# A nanobody against an ABM domain protein from Novosphingobium

The target is an ABM domain-containing protein from Novosphingobium. Its site combines helices, strands and a short loop, and the binder is a 114-residue nanobody. All structures and binding outcomes here are computed estimates, and none has been measured.

Target: MSFGFILDFTAKRGSADEMRSRLLDAVAMSRTEPGNLLCLLMEDPEDTHRFTIFEIYRDEKAIKAHQAAAYTKESAPIIHSLFAKPMEVTRLNTVNWPATKRVTFDEGAG

Starting nanobody: QVQLVESGGGLVQVGGSLRLSCVVSGSNFDFYLIGWYRQAPGKRREMVADIFFVELAFYAGSVKGRFTISRDNAKKTSYLQMNNVKPEDTGVYYCRLSSNRSYWGQGTQVTVSS

Structure prediction before any mutation:
Amino acid sequence: MSFGFILDFTAKRGSADEMRSRLLDAVAMSRTEPGNLLCLLMEDPEDTHRFTIFEIYRDEKAIKAHQAAAYTKESAPIIHSLFAKPMEVTRLNTVNWPATKRVTFDEGAG
Amino acid sequence: QVQLVESGGGLVQVGGSLRLSCVVSGSNFDFYLIGWYRQAPGKRREMVADIFFVELAFYAGSVKGRFTISRDNAKKTSYLQMNNVKPEDTGVYYCRLSSNRSYWGQGTQVTVSS
């Protein structure tokens, strides 16, 4: 059983572009982690300051590895400084995520 | 029902220390975001510290190096250790749990006297 997370971010006025850029970088780095099975950045079509990340981690060890990564420790305080309001985190269990399935984003498949 | 109860507030002299506690009931505690916020008179509520999952912690610049957030998952409790307090630390301190939405405690008053 894998771990699902929905992360909701709201950027301060004037910081939406920076938050988007920082979240894109964070997602790209998270996708390199073997234990990150899926990581998607989405934005609210009605609120340009609101962003959502949906992600799946294989297990607790994968989550700990993410939190221990140097790029996470470097980027997380910066992203946190852009919050207009507290980040919301919803923790979920997967019901039917296939065992060992990991999504890769390969732009070279042409 | 999810409930958060803060305790440990009170009067503390400038330069002193105080430890706040937040006990969570009615919810799973592990792998949730828990944090401390404060509201000074005439000011908006502001983040003081957040702790994500195990030990990834963030601090407001004004408290970094003086305050430490921690959690004890077995007791479903978060702690805020406040060292070297300053007059600007005066306010009502709230704990927050993010699970399927934000839950807030009722707050505990901290007053820093000179």

On the target, the helical side runs from E60 to H80, the loop holds P86 and M87, and the strands contribute F3, F5 and E88 to L92. Numbering is sequential along each chain, without an antibody scheme. Substitutions are always in the binder, and the starting nanobody is the first running best.

## F31K/S98Y

The predicted effect of F31K/S98Y on affinity is strongly detrimental. In CDR1, F31 had rested against target F3, E60 and R91, while S98 in CDR3 hydrogen-bonded to target E88 and the V89 backbone. The candidate has no reliable pose, so its new contacts are unknown.

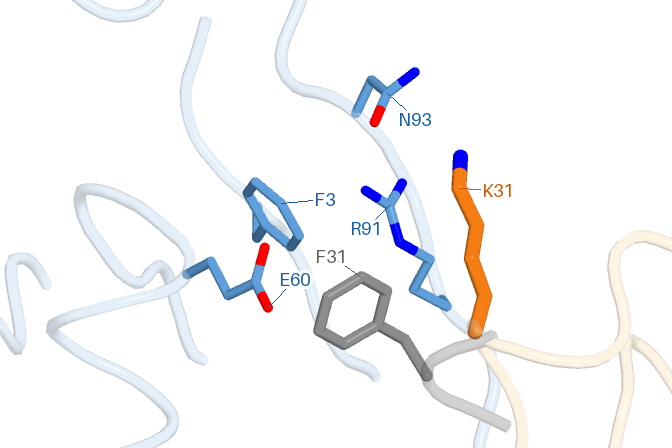
F31K is overlaid on the earlier pose near target F3, E60 and R91, with the old side chain gray, the new orange and target residues blue. Here and below, any dashes link polar atoms that lie close in one sampled model; the description keeps to bonds found in a majority of the models.

## F58S/R96D

For binding, F58S/R96D is predicted to be harmful. Serine removes a CDR2 ring that covered target A76, P77 and H80. Aspartate reverses the charge of a CDR3 residue paired with target E88, possibly causing repulsion, but no dependable pose emerges.

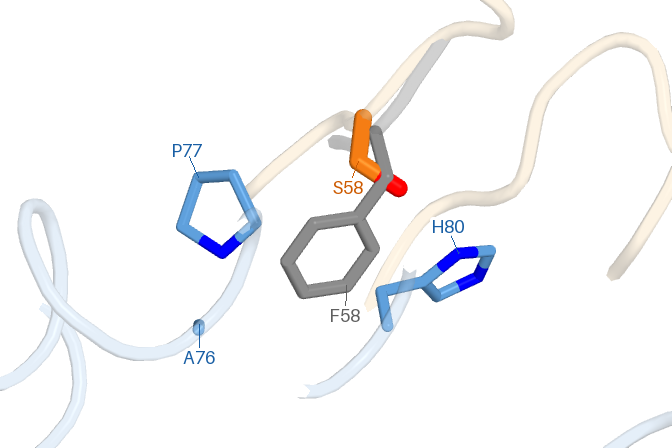
F58S is overlaid on the earlier pose beside target A76, P77 and H80.

## F52Y/S99T

Carrying F52Y/S99T, the binder is about unchanged in predicted binding. Position 52 in CDR2 trades target V89 for F83, M87 and a backbone hydrogen bond to Q67. In CDR3, threonine only grazes the target strand, as serine did. The starting design stays.

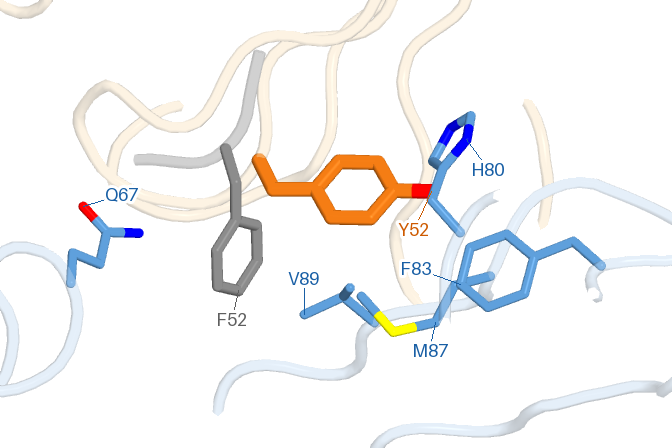
F52Y is shown with target Q67, F83, M87 and V89.

## Y32Q/F53A

Predicted affinity rises with Y32Q/F53A, which becomes the running best. In CDR1, glutamine merely brushes target R91, where tyrosine packed, and in CDR2 alanine still meets target Q67. Binder F31 exchanges target F3 for K64, while binder E55 and L56 gain target K73 and T72. Shedding two rings may let CDR2 settle against the helices.

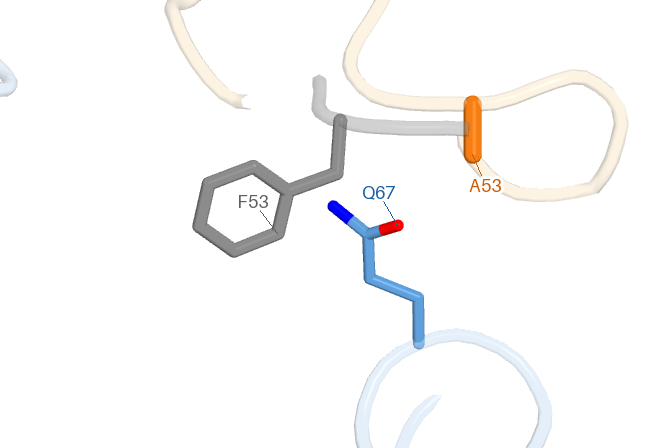
F53A is shown beside target Q67, with the old binder overlaid on the new pose.

## F58Y/S99Y

It would seem that F58Y/S99Y leaves computed affinity lower. Y58 keeps target H80 but loses A76 and P77, and Y99 gives up the backbone hydrogen bonds that S99 now makes to target V89 and T90. Either loss could matter.

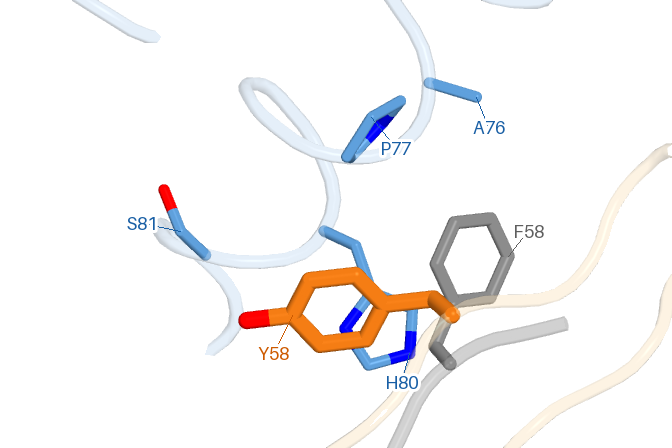
F58Y is shown with target A76, P77, H80 and S81.

## L33F/F58Y

Against the target, L33F/F58Y makes for a worse predicted binder. F33 in CDR1 adds target M87 to leucine's V89 contact, and Y58 keeps all of phenylalanine's partners. Binder S99 nevertheless loses its backbone bonds, perhaps because the added bulk shifts the fit.

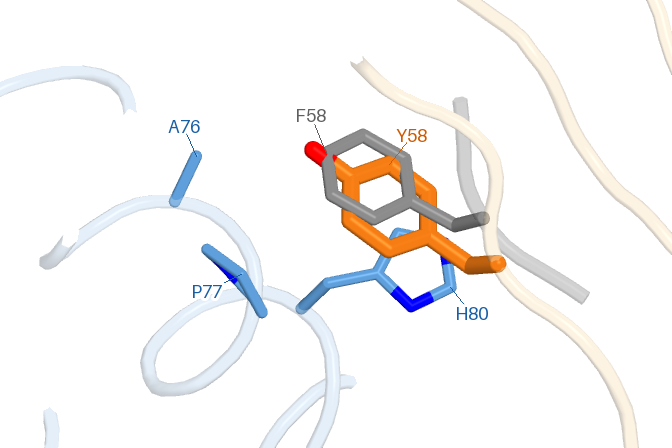
F58Y is shown against target A76, P77 and H80.

## R96M/N100R

The expected effect of R96M/N100R is strongly beneficial, and both substitutions carry forward. Methionine stays on target P86 but surrenders the E88 salt bridge and a hydrogen bond to the M87 backbone. R100 in CDR3 lies against target T90, which asparagine hardly reached. Binder Q32 gains a hydrogen bond to the target V89 backbone, and binder F31 regains target F3. A nonpolar side chain may suit the proline without the cost of stripping water from a charge, though neither substitution is isolated.

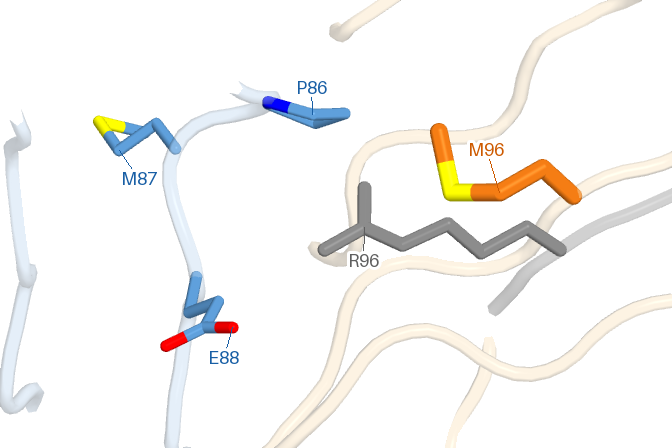
R96M is shown with target P86, M87 and E88.

## D50N/R100Q

D50N/R100Q is predicted to be very harmful to binding. N50 in CDR2 retains aspartate's hydrogen bond to target H80 but not its packing, Q100 still meets target T90, and binder F31 leaves target F3. These modest changes hardly explain the drop, so the two lost charges may matter.

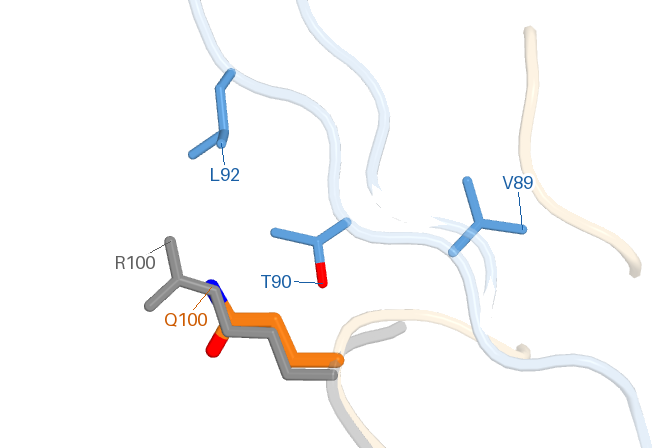
R100Q is shown with target V89, T90 and L92.

## D50Y/S98W

With D50Y/S98W, modelled binding is greatly impaired. Y50 keeps target H80 and adds P86. W98 trades a hydrogen bond to the target M87 backbone for one to V89, and lies against E88 and V89. However, binder Q32 loses target V89 and binder F31 loses target F3, suggesting that the larger side chains displace CDR1.

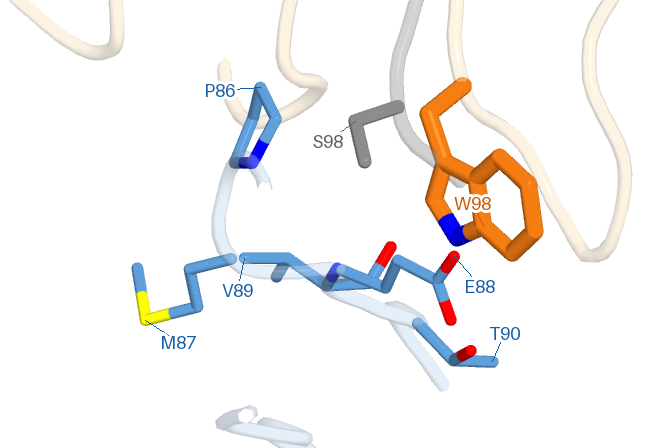
S98W is shown along target P86 to T90.

## N28E/F52L

The affinity prediction moves up for N28E/F52L, the new running best. In CDR1, glutamate turns simple contact with target R91 into a salt bridge, while leucine preserves phenylalanine's contact with target M87. The charge pair is a plausible cause, although the smaller residue at 52 may contribute.

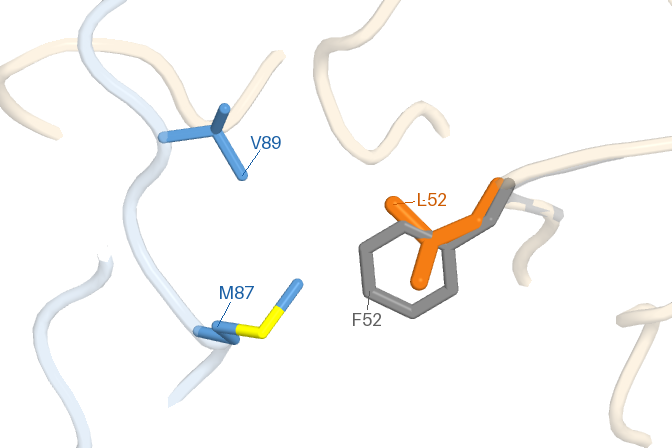
F52L is shown with target M87 and V89.

## Q32T/L56E

Q32T/L56E appears to leave predicted affinity far lower. The shorter threonine loses the hydrogen bond to target V89. Glutamate only skims target Q67 and T72, where leucine in CDR2 covered both and K73, so a charge may suit this patch poorly. Binder E28 also loses its salt bridge.

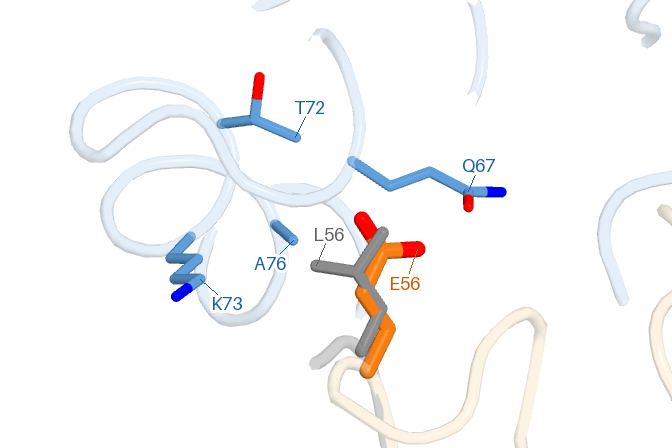
L56E is shown with target Q67, T72, K73 and A76.

## Q32L/S99N

Q32L/S99N makes for an essentially unchanged binder in the model and is not kept. Leucine replaces the hydrogen bond to target V89 with nonpolar contact. N99 loses its backbone bond to that residue, but binder S98 and R100 form their own, which may compensate.

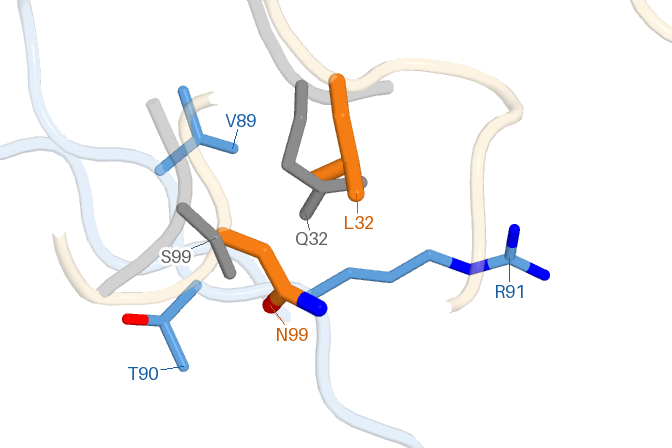
Q32L and S99N are shown with target V89, T90 and R91.

## F31T/R101H

The computed effect of F31T/R101H is strongly detrimental. F31 had filled a patch formed by target F3, F5, E60 and I63, whereas threonine reaches only F5 and R91. R101 in CDR3 scarcely touched target E88 and histidine makes no stable contact, so the lost ring is the likelier cause.

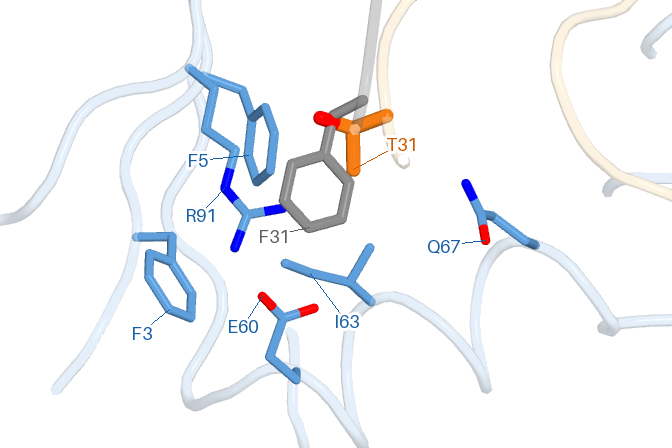
F31T is shown among target F3, F5, E60, I63 and R91.

## F31Y/R100Y

For predicted binding, F31Y/R100Y is inconsequential, and the running best stands. Y31 preserves ring contact with target F3, F5 and I63, adds R91 and hydrogen-bonds to E60. Y100 has only a glancing hold on target T90, so a gain and a loss may cancel.

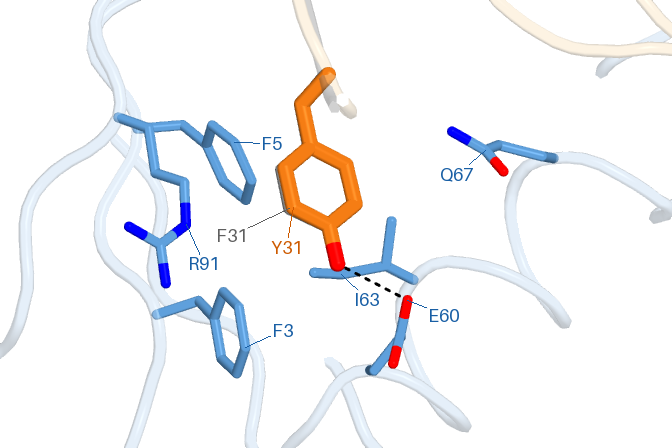
F31Y is shown among target F3, F5, E60, I63 and R91.

## L33P/F58M

Carrying L33P/F58M, the binder is impaired in predicted binding. Position 33 moves from target P86 to M87 and V89, and methionine keeps only target P77 of the ring's partners. Binder E55 and L56 also lose helical contacts, suggesting a looser CDR2.

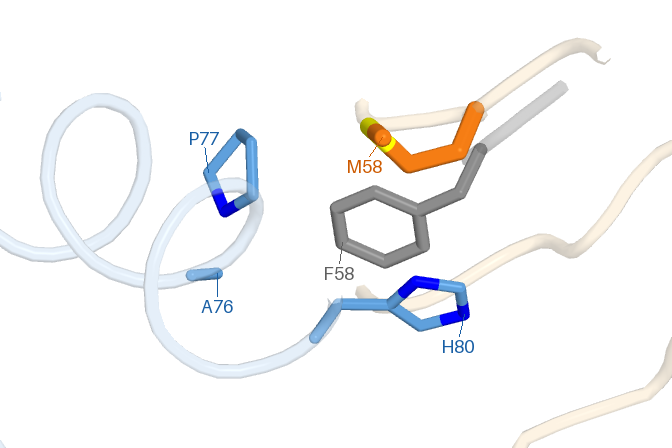
F58M is shown with target A76, P77 and H80.

## D50L/R100Y

Predicted affinity falls sharply with D50L/R100Y, and no trustworthy pose results. Leucine's side chain cannot reproduce aspartate's hydrogen bond to target H80, and tyrosine replaces the arginine on target T90. Since R100Y was tolerated alongside F31Y, suspicion falls mainly on D50L.

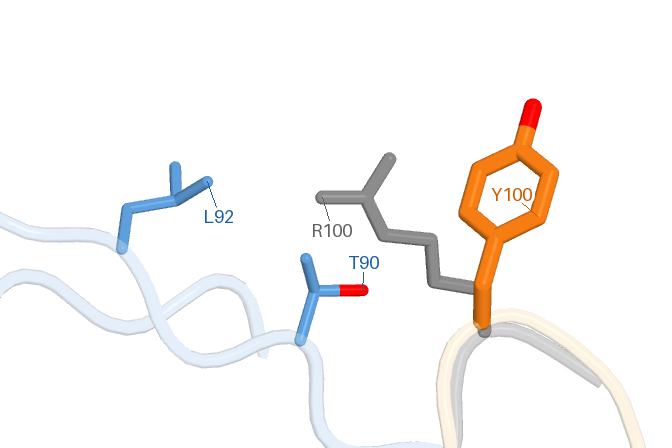
R100Y is overlaid on the earlier pose near target T90 and L92.

## F58S/S102G

F58S/S102G seems to leave expected affinity lower. Serine retains target H80 but uncovers A76 and P77, and binder Q32 loses its bond to target V89. Glycine removes only a marginal CDR3 contact with target P86 and E88, so the missing ring probably matters more.

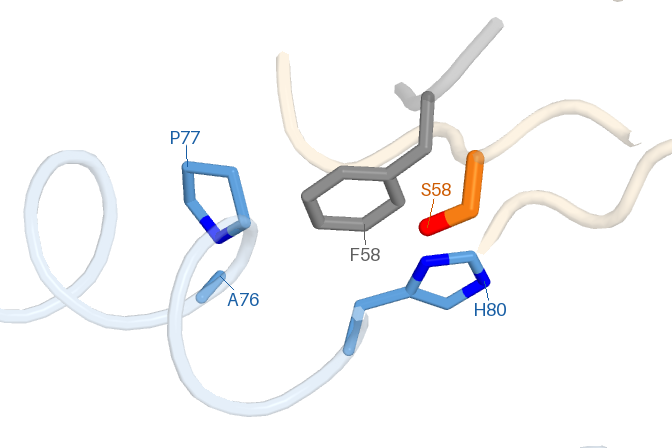
F58S is shown beside target A76, P77 and H80.

## The final design

The overall best carries N28E/Y32Q/F52L/F53A/R96M/N100R. It has a confidently modelled interface and is predicted to bind far better than the starting nanobody.

Final nanobody: QVQLVESGGGLVQVGGSLRLSCVVSGSEFDFQLIGWYRQAPGKRREMVADILAVELAFYAGSVKGRFTISRDNAKKTSYLQMNNVKPEDTGVYYCMLSSRRSYWGQGTQVTVSS

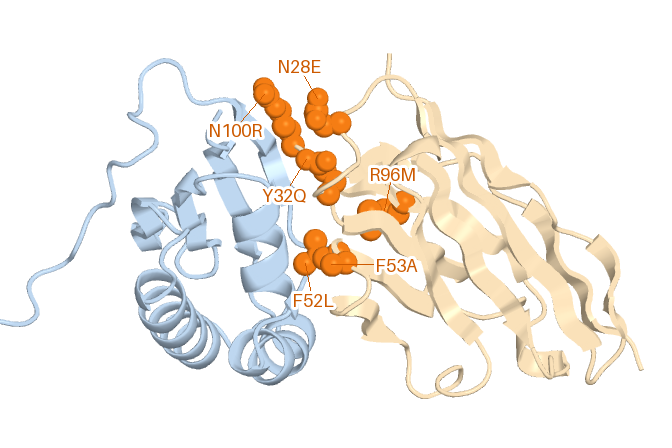
The final complex has the target in pale blue, the binder in pale orange and side chains differing from the start as orange spheres.

## What this target wants

The predictions favor an aromatic ring at binder 31 against target F3, F5 and I63, phenylalanine at 58 across target A76, P77 and H80, and aspartate at 50 beside target H80. Every candidate that replaces F58 or D50 fares worse, even with a close analogue.

Around these, the favored binder has glutamate at 28 for target R91, glutamine or leucine at 32 for target V89, methionine at 96 for target P86 and arginine at 100 for target T90. Leucine at 33, 52 and 56 and alanine at 53 supply compact nonpolar contacts.

The predictions discourage losing the ring at 31, adding bulk at 98, and placing a negative charge at 56 or 96. Because substitutions come in pairs, each positional preference remains an inference.